Scientist: How does an antibody grip a surface crowded with arginines while also covering the nonpolar face of a helix? That is the problem at this site on a transcriptional repressor from Anaerolineales.

The target sequence is: MEHPDYLRDRFRDEGRRLTTQRRLILEVLQNSERHLDVETLHERVRSRDPRVSLATIYRSLAILKDMGLVEEHSLGQEHAHYEAAQQAPHYHFICCACGRVIEFDSDLVGQAVQDFQRQYGASVTDTHLRLSGRCLQCRNLDKEQHNEA

The starting antibody Fv is: VH: EVQLQESGPSLVKPSQTLSLTCSVTGDSVTSSIWSWIRKFPGNKLEYMGYILPDGITYYHPSLKSRISITRDTSKNQHYLQLSSVTTEDTATYYCANDLDMYWGEGTLVTVSA VL: DIVLTQSPATLSVTPGDSVSLSCRASQSVDDDLHWYQQKSHESPRLLIKYTDILESGIPSRFSGSGSGTDFTLSINSVETEDFGMYFCQQNLSDPYTFGGGTKLEIK

Folding the sequences together gives this model.
Amino acid sequence: MEHPDYLRDRFRDEGRRLTTQRRLILEVLQNSERHLDVETLHERVRSRDPRVSLATIYRSLAILKDMGLVEEHSLGQEHAHYEAAQQAPHYHFICCACGRVIEFDSDLVGQAVQDFQRQYGASVTDTHLRLSGRCLQCRNLDKEQHNEA
Amino acid sequence: EVQLQESGPSLVKPSQTLSLTCSVTGDSVTSSIWSWIRKFPGNKLEYMGYILPDGITYYHPSLKSRISITRDTSKNQHYLQLSSVTTEDTATYYCANDLDMYWGEGTLVTVSA
Amino acid sequence: DIVLTQSPATLSVTPGDSVSLSCRASQSVDDDLHWYQQKSHESPRLLIKYTDILESGIPSRFSGSGSGTDFTLSINSVETEDFGMYFCQQNLSDPYTFGGGTKLEIK
């Protein structure tokens, strides 16, 4: 018995094909520690399948986004960034000074969701957490500037 | 509904630059991948190149020294320029929306002295 | 460049016949193989995308099969409106390429 391919079935049910490239794109995004712009995604995909064009990346992202499998992020950045839409939480910190994005995970957020579900009898299907502030590098530069004065 | 319409000259002399316009309605020229394809006499199709939403272009290697694909977001149009044309460039030229694989009506361009 | 070779070049049939059109790629295009129909004085029309997905509004007598390097477009019970040119196309790798076409004509 082969493993069930629920993702392929979902594509078929929506009149679409789960191509090898679309599966690869999802895998690269899922294994990334942060969301990626299209150029970086393309470079990583080509390291595994050098045939894949940049247009294939754009086309695939449009389909995956429409199906809710990929999320697009463009807040405060020059280029859109993408990540897999997953049950596993990947939270974001954005440095207000340099624009650095730090992706992170925390069991405490998962625990808070479990407490909410227990307390209110709800089923949570989506959790978002976004932090903004100053990264360590920018905080260190601020300290250096003050010390020089 | 997305509609694509090619326009430009139907006759171009050798060594001149062929310039075509694709007018887009029902979608933004910056929200898709826009392509140019041509069909030669004898039913041979050639994918000439495309422009991505962020403005990056790709050109067929045989054309890359002569081709330019550009766009004007205020007019919602994209353009093909093919320089130094010869009679071998005589073809029907199509613009297309690459994401939805939808084509314009096509325009015949004849290169003749 | 990935070369797509279509056969036969011309296929003469009587309405009601069932036919198969072949497209062979010089290297694997996975499932990124699409089929277009072009009738005289018309733009190409997408029939089948990604090997076997029928485009909305295309009659169910059209179907596609294959993978990798060998692909087939099948028309079950050809109708008079089906005569014209048929092209396969790959869009996996740049440059995107088309097959040379198969002309489906009335016997």

Colleague: Every structure and outcome here comes from a predictive model, and none has been tested experimentally. Numbering runs sequentially along each chain. At the start, light D31 and D52 pair with target R17, light D30 with target R51, and heavy D98 with target R59. Heavy I33 and L52 cover the target's helical patch of L54, A55 and Y58.

Scientist: How does heavy L52Y affect the thermodynamic favourability of binding?

Colleague: It is predicted to drop sharply. The CDR-H2 leucine nestles against target L54, A55 and Y58, whereas the tyrosine variant cannot be placed on the target with confidence. The ring may be too bulky, but there are no reliable new contacts to check.

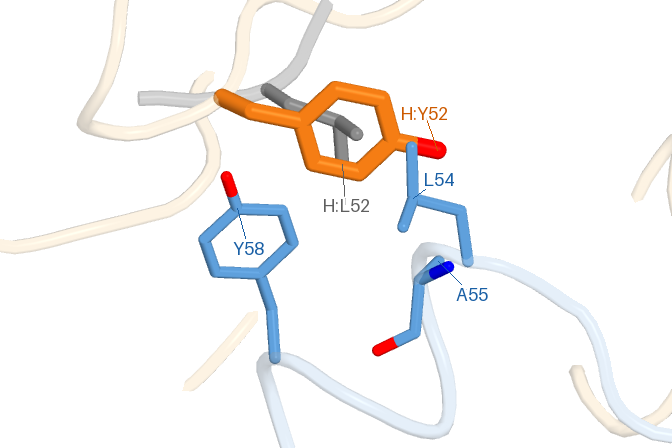
Heavy L52Y beside target L54, A55 and Y58, with the old side chain gray, the new one orange and target residues blue. Only one of the repeated predictions is pictured each time, with dashes for its possible hydrogen bonds; some don't hold up in repeat predictions, and the text doesn't count them.

Scientist: Say whether light D30F raises binding.

Colleague: It doesn't; it lowers predicted binding. In CDR-L1, the aspartate forms a hydrogen bond with target Q21 and a salt bridge with R51. Phenylalanine only rests against target T20 and R51. Those polar links apparently matter more than relieving repulsion from nearby target D49.

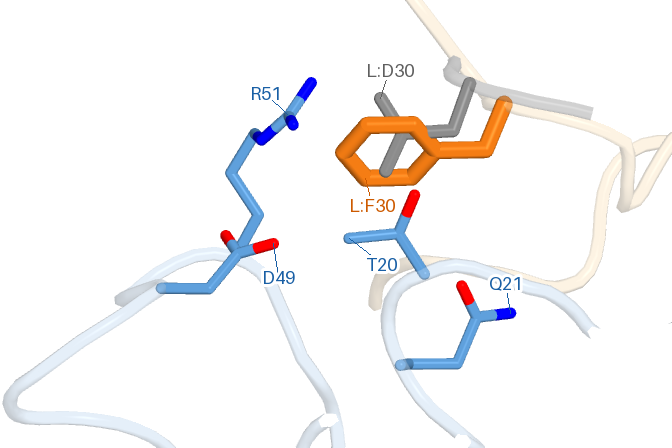
Light D30F with target T20, Q21, D49 and R51.

Scientist: What is the impact of heavy L99I on binding strength?

Colleague: Predicted strength increases, and this variant becomes the running best. The CDR-H3 side chain stays against target R59 and adds A62, while light Y50 loses its packing against target R22. Branching nearer the backbone may fit this helix better.

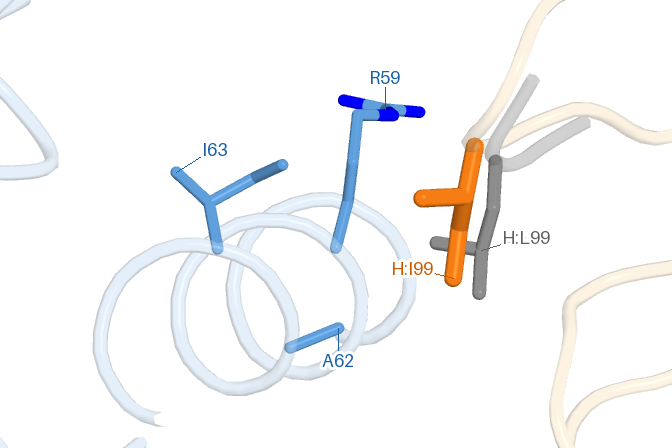
Heavy L99I with target R59, A62 and I63.

Scientist: On that background, what does light D32Y do to the favourability of binding?

Colleague: It goes up in the prediction, so this swap joins heavy L99I in the running best. The CDR-L1 aspartate only grazes target T19 and Q21. Tyrosine hydrogen-bonds to T19 and lies against T19, Q21 and T56, probably filling underused space. Light S28 also gains a hydrogen bond to target R51, and light N91 a backbone one to target R59.

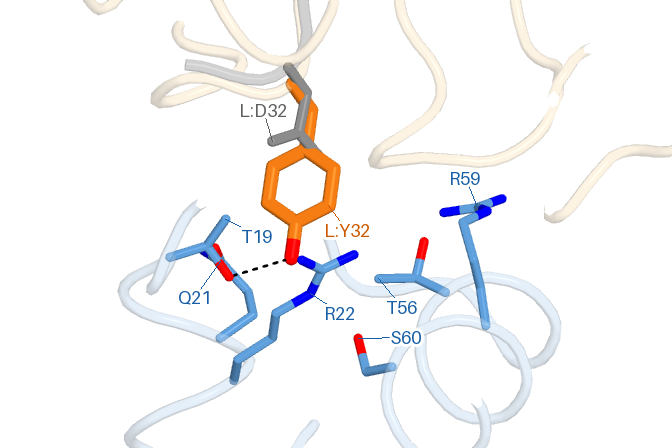
Light D32Y with target T19, Q21, R22, T56, R59 and S60.

Scientist: Does light D31E raise binding?

Colleague: It doesn't; modelled binding is about flat, so the running best keeps aspartate. Both acids touch target R17 and T19. The longer glutamate trades the R17 salt bridge for hydrogen bonds to target T20, seemingly an even exchange.

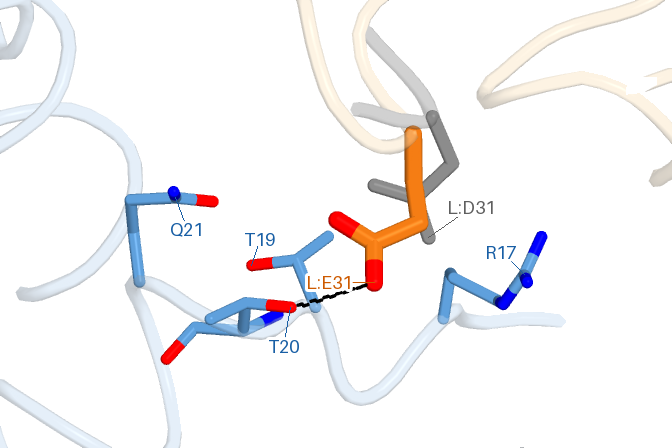
Light D31E with target R17, T19, T20 and Q21.

Scientist: Identify the impact of heavy D54N on binding strength.

Colleague: Computed strength is essentially unaffected, and the swap is not kept. The CDR-H2 aspartate hydrogen-bonds to target Y58, while asparagine merely brushes V38, Y58 and E78. New contacts elsewhere, including heavy I56 against target E39, may compensate.

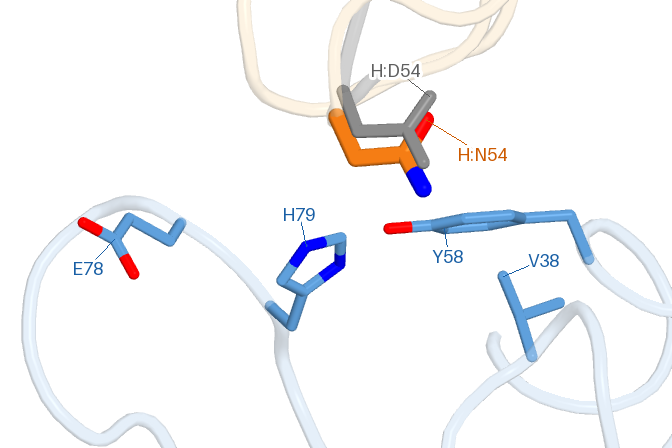
Heavy D54N with target V38, Y58, E78 and H79.

Scientist: How does the favourability of binding respond to light S93D?

Colleague: It is predicted to fall steeply. The CDR-L3 serine hydrogen-bonds to the backbone of target R51. Aspartate hardly reaches that residue, and light S28 loses a hydrogen bond to it too. A hydroxyl can donate a hydrogen bond and a carboxylate cannot, which may be why an acid fails even beside an arginine.

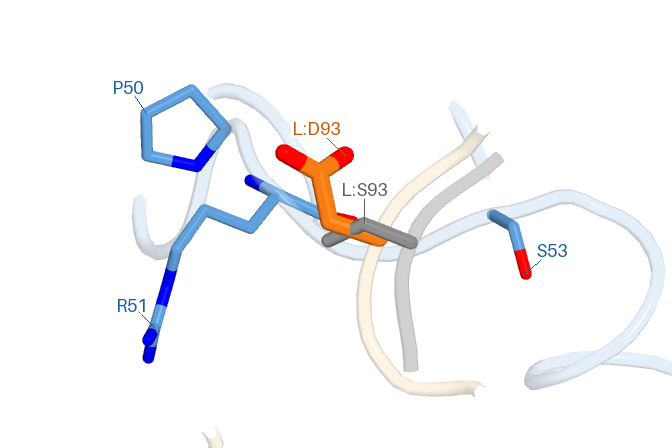
Light S93D with target P50, R51 and S53.

Scientist: Say whether heavy I99W raises binding.

Colleague: It doesn't; expected binding is about level, so isoleucine stays. In the running best, isoleucine touches only target R59. Tryptophan reaches A62 as well, but other packing disappears, including heavy I33 against target Y58, perhaps cancelling any benefit.

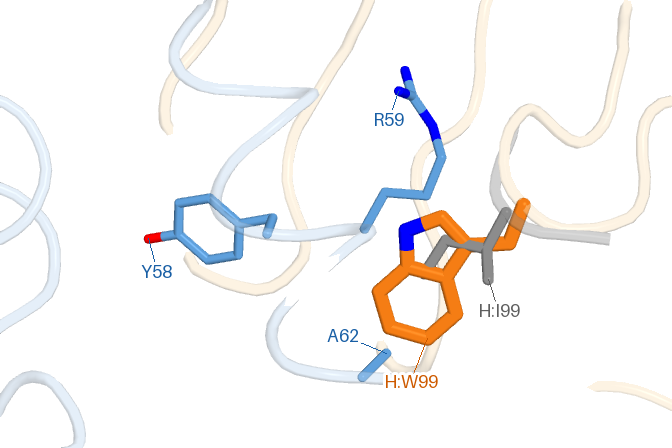
Heavy I99W with target Y58, R59 and A62.

Scientist: What happens to binding strength with light N91R?

Colleague: Predicted strength decreases greatly. The CDR-L3 asparagine lies against target R59 and makes backbone hydrogen bonds to T56 and R59. Arginine loses these and puts a positive charge beside R59, so repulsion probably contributes.

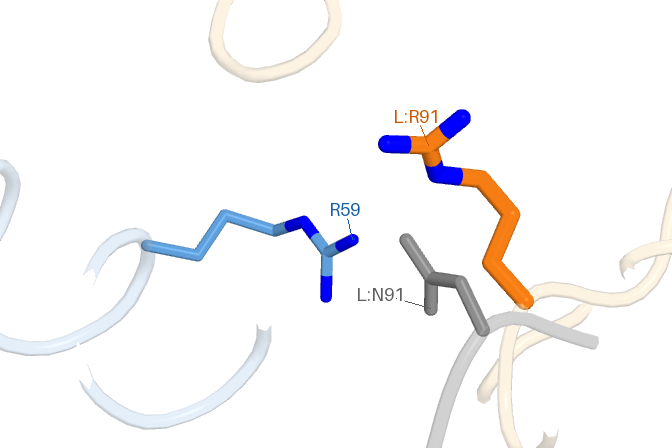
Light N91R with target R59.

Scientist: How is the favourability of binding affected by light D94T?

Colleague: It goes far down in the prediction. Aspartate sits against target S53, whereas threonine finds no lasting contact. Light S28 also loses its hydrogen bonds to target R51, suggesting that this CDR-L3 position helps seat the neighbouring loop.

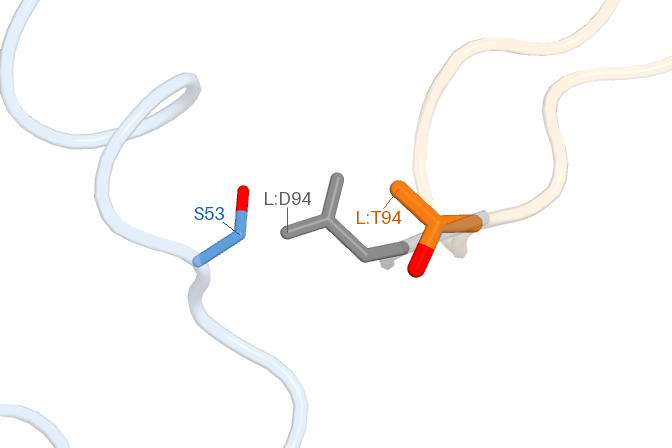
Light D94T with target S53.

Scientist: Does heavy I33W raise binding?

Colleague: No, it lowers modelled binding. The CDR-H1 isoleucine touches target A55, Y58 and R59. Tryptophan gives up A55, and heavy I99 loses contact with target R59. The large ring seems to fit less well against the helix.

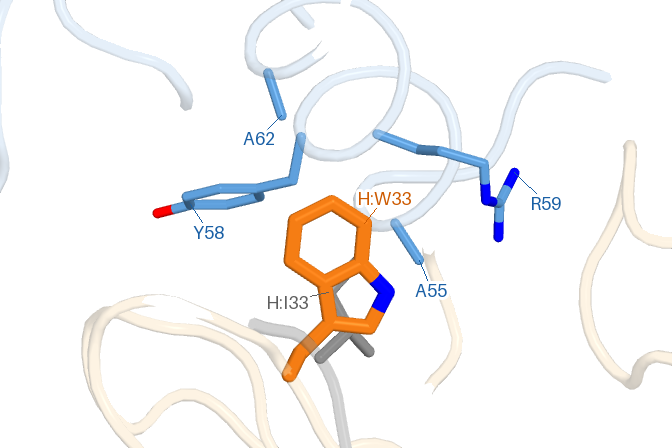
Heavy I33W with target A55, Y58, R59 and A62.

Scientist: Identify the impact of light D94S on binding strength.

Colleague: Computed strength decreases relative to the running best. Like threonine, serine fails to hold the contact with target S53, and the hydrogen bonds from light S28 to target R51 vanish again. Both swaps remove a negative charge, which may matter on this basic surface, although the aspartate shows no salt bridge.

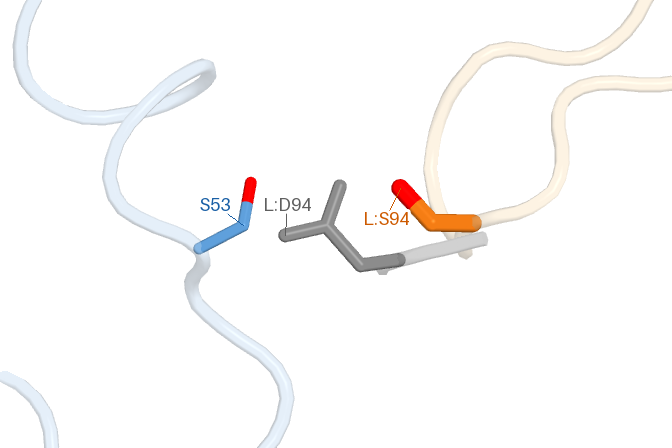
Light D94S with target S53.

Scientist: What does light L92E do to the favourability of binding?

Colleague: It is expected to go down sharply. The CDR-L3 leucine fits against target Q21, R51 and V52, with backbone hydrogen bonds to S53 and T56. Glutamate makes only a hydrogen bond to Q21, and contacts shift elsewhere. Leucine's nonpolar packing probably holds the loop's backbone in position.

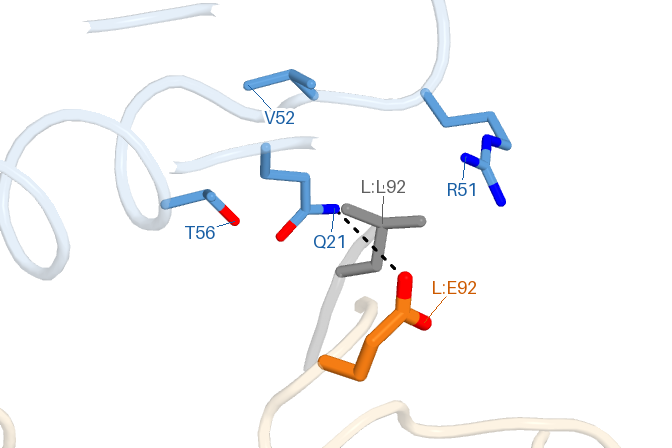
Light L92E with target Q21, R51, V52 and T56.

Scientist: Say whether heavy D54M raises binding.

Colleague: It doesn't; predicted binding is roughly flat, and aspartate stays. Methionine exchanges the hydrogen bond to target Y58 for packing across V38, Y58 and H79. Together with the asparagine variant, that suggests a tolerant position.

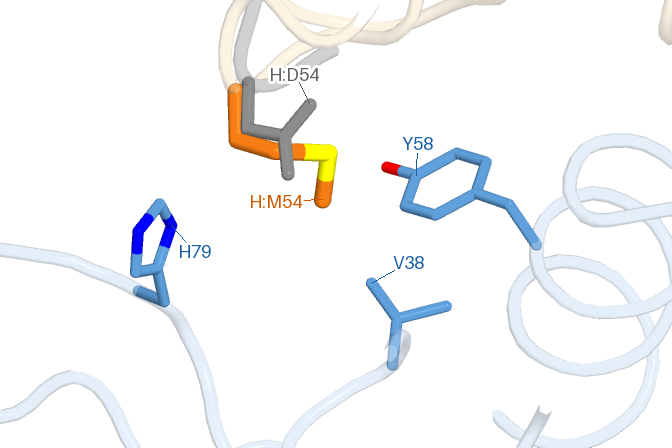
Heavy D54M with target V38, Y58 and H79.

Scientist: What is the impact of light N91G on binding strength?

Colleague: Modelled strength decreases greatly. Glycine keeps the backbone hydrogen bonds to target T56 and R59 but loses the packing against R59, while light L92 parts from target V52. Arginine loses that R59 packing too, so asparagine's side chain seems important. Glycine may also loosen the loop.

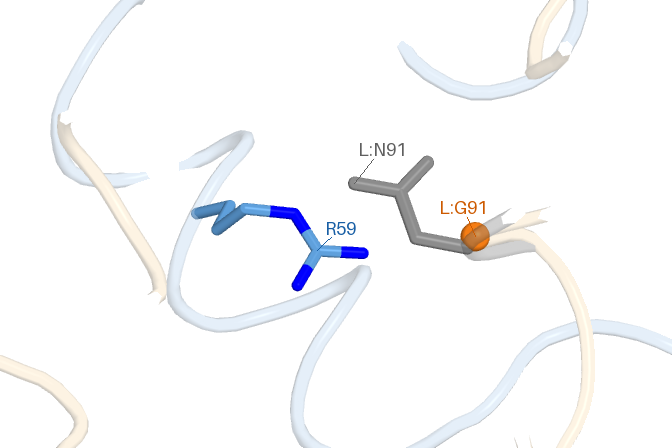
Light N91G with target R59.

Scientist: Which design comes out best overall?

Colleague: The one carrying heavy L99I/light D32Y. It is predicted to bind far better than the start, with a confidently modelled interface.

Its sequence is: VH: EVQLQESGPSLVKPSQTLSLTCSVTGDSVTSSIWSWIRKFPGNKLEYMGYILPDGITYYHPSLKSRISITRDTSKNQHYLQLSSVTTEDTATYYCANDIDMYWGEGTLVTVSA VL: DIVLTQSPATLSVTPGDSVSLSCRASQSVDDYLHWYQQKSHESPRLLIKYTDILESGIPSRFSGSGSGTDFTLSINSVETEDFGMYFCQQNLSDPYTFGGGTKLEIK

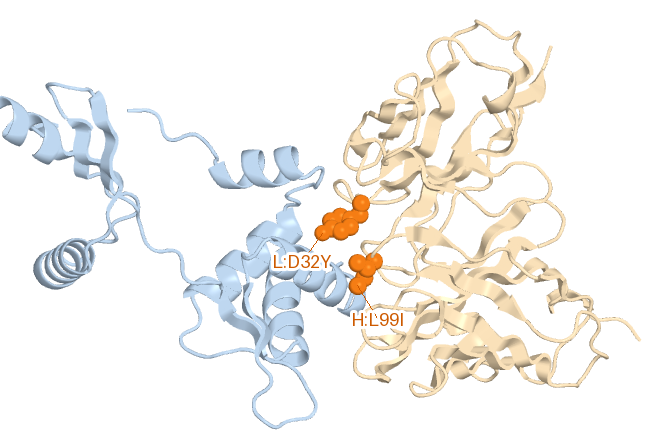
The whole final complex, with the target pale blue, the binder pale orange and the side chains changed by heavy L99I/light D32Y as orange spheres.

Scientist: So what does this target want from a binder?

Colleague: The predictions favour a tyrosine at light 32 that both packs and hydrogen-bonds around target T19. Along the target helix from L54 to R59, they favour aliphatic side chains: heavy I33, L52 and I99. In CDR-L3, they favour keeping light N91 for packing against target R59, L92 as a nonpolar anchor, S93 for its hydroxyl and D94 beside target S53. Light D30 is worth keeping opposite target R51. The other salt-bridging acids, light D31 and D52 and heavy D98, remain, though no variant removes their charges.

Heavy 54 tolerates varied chemistry, and light 31 accepts either acid. The predictions argue against large aromatics at heavy 33 and 52, a positive charge or glycine at light 91, and new acids at light 92 or 93, however many arginines lie nearby.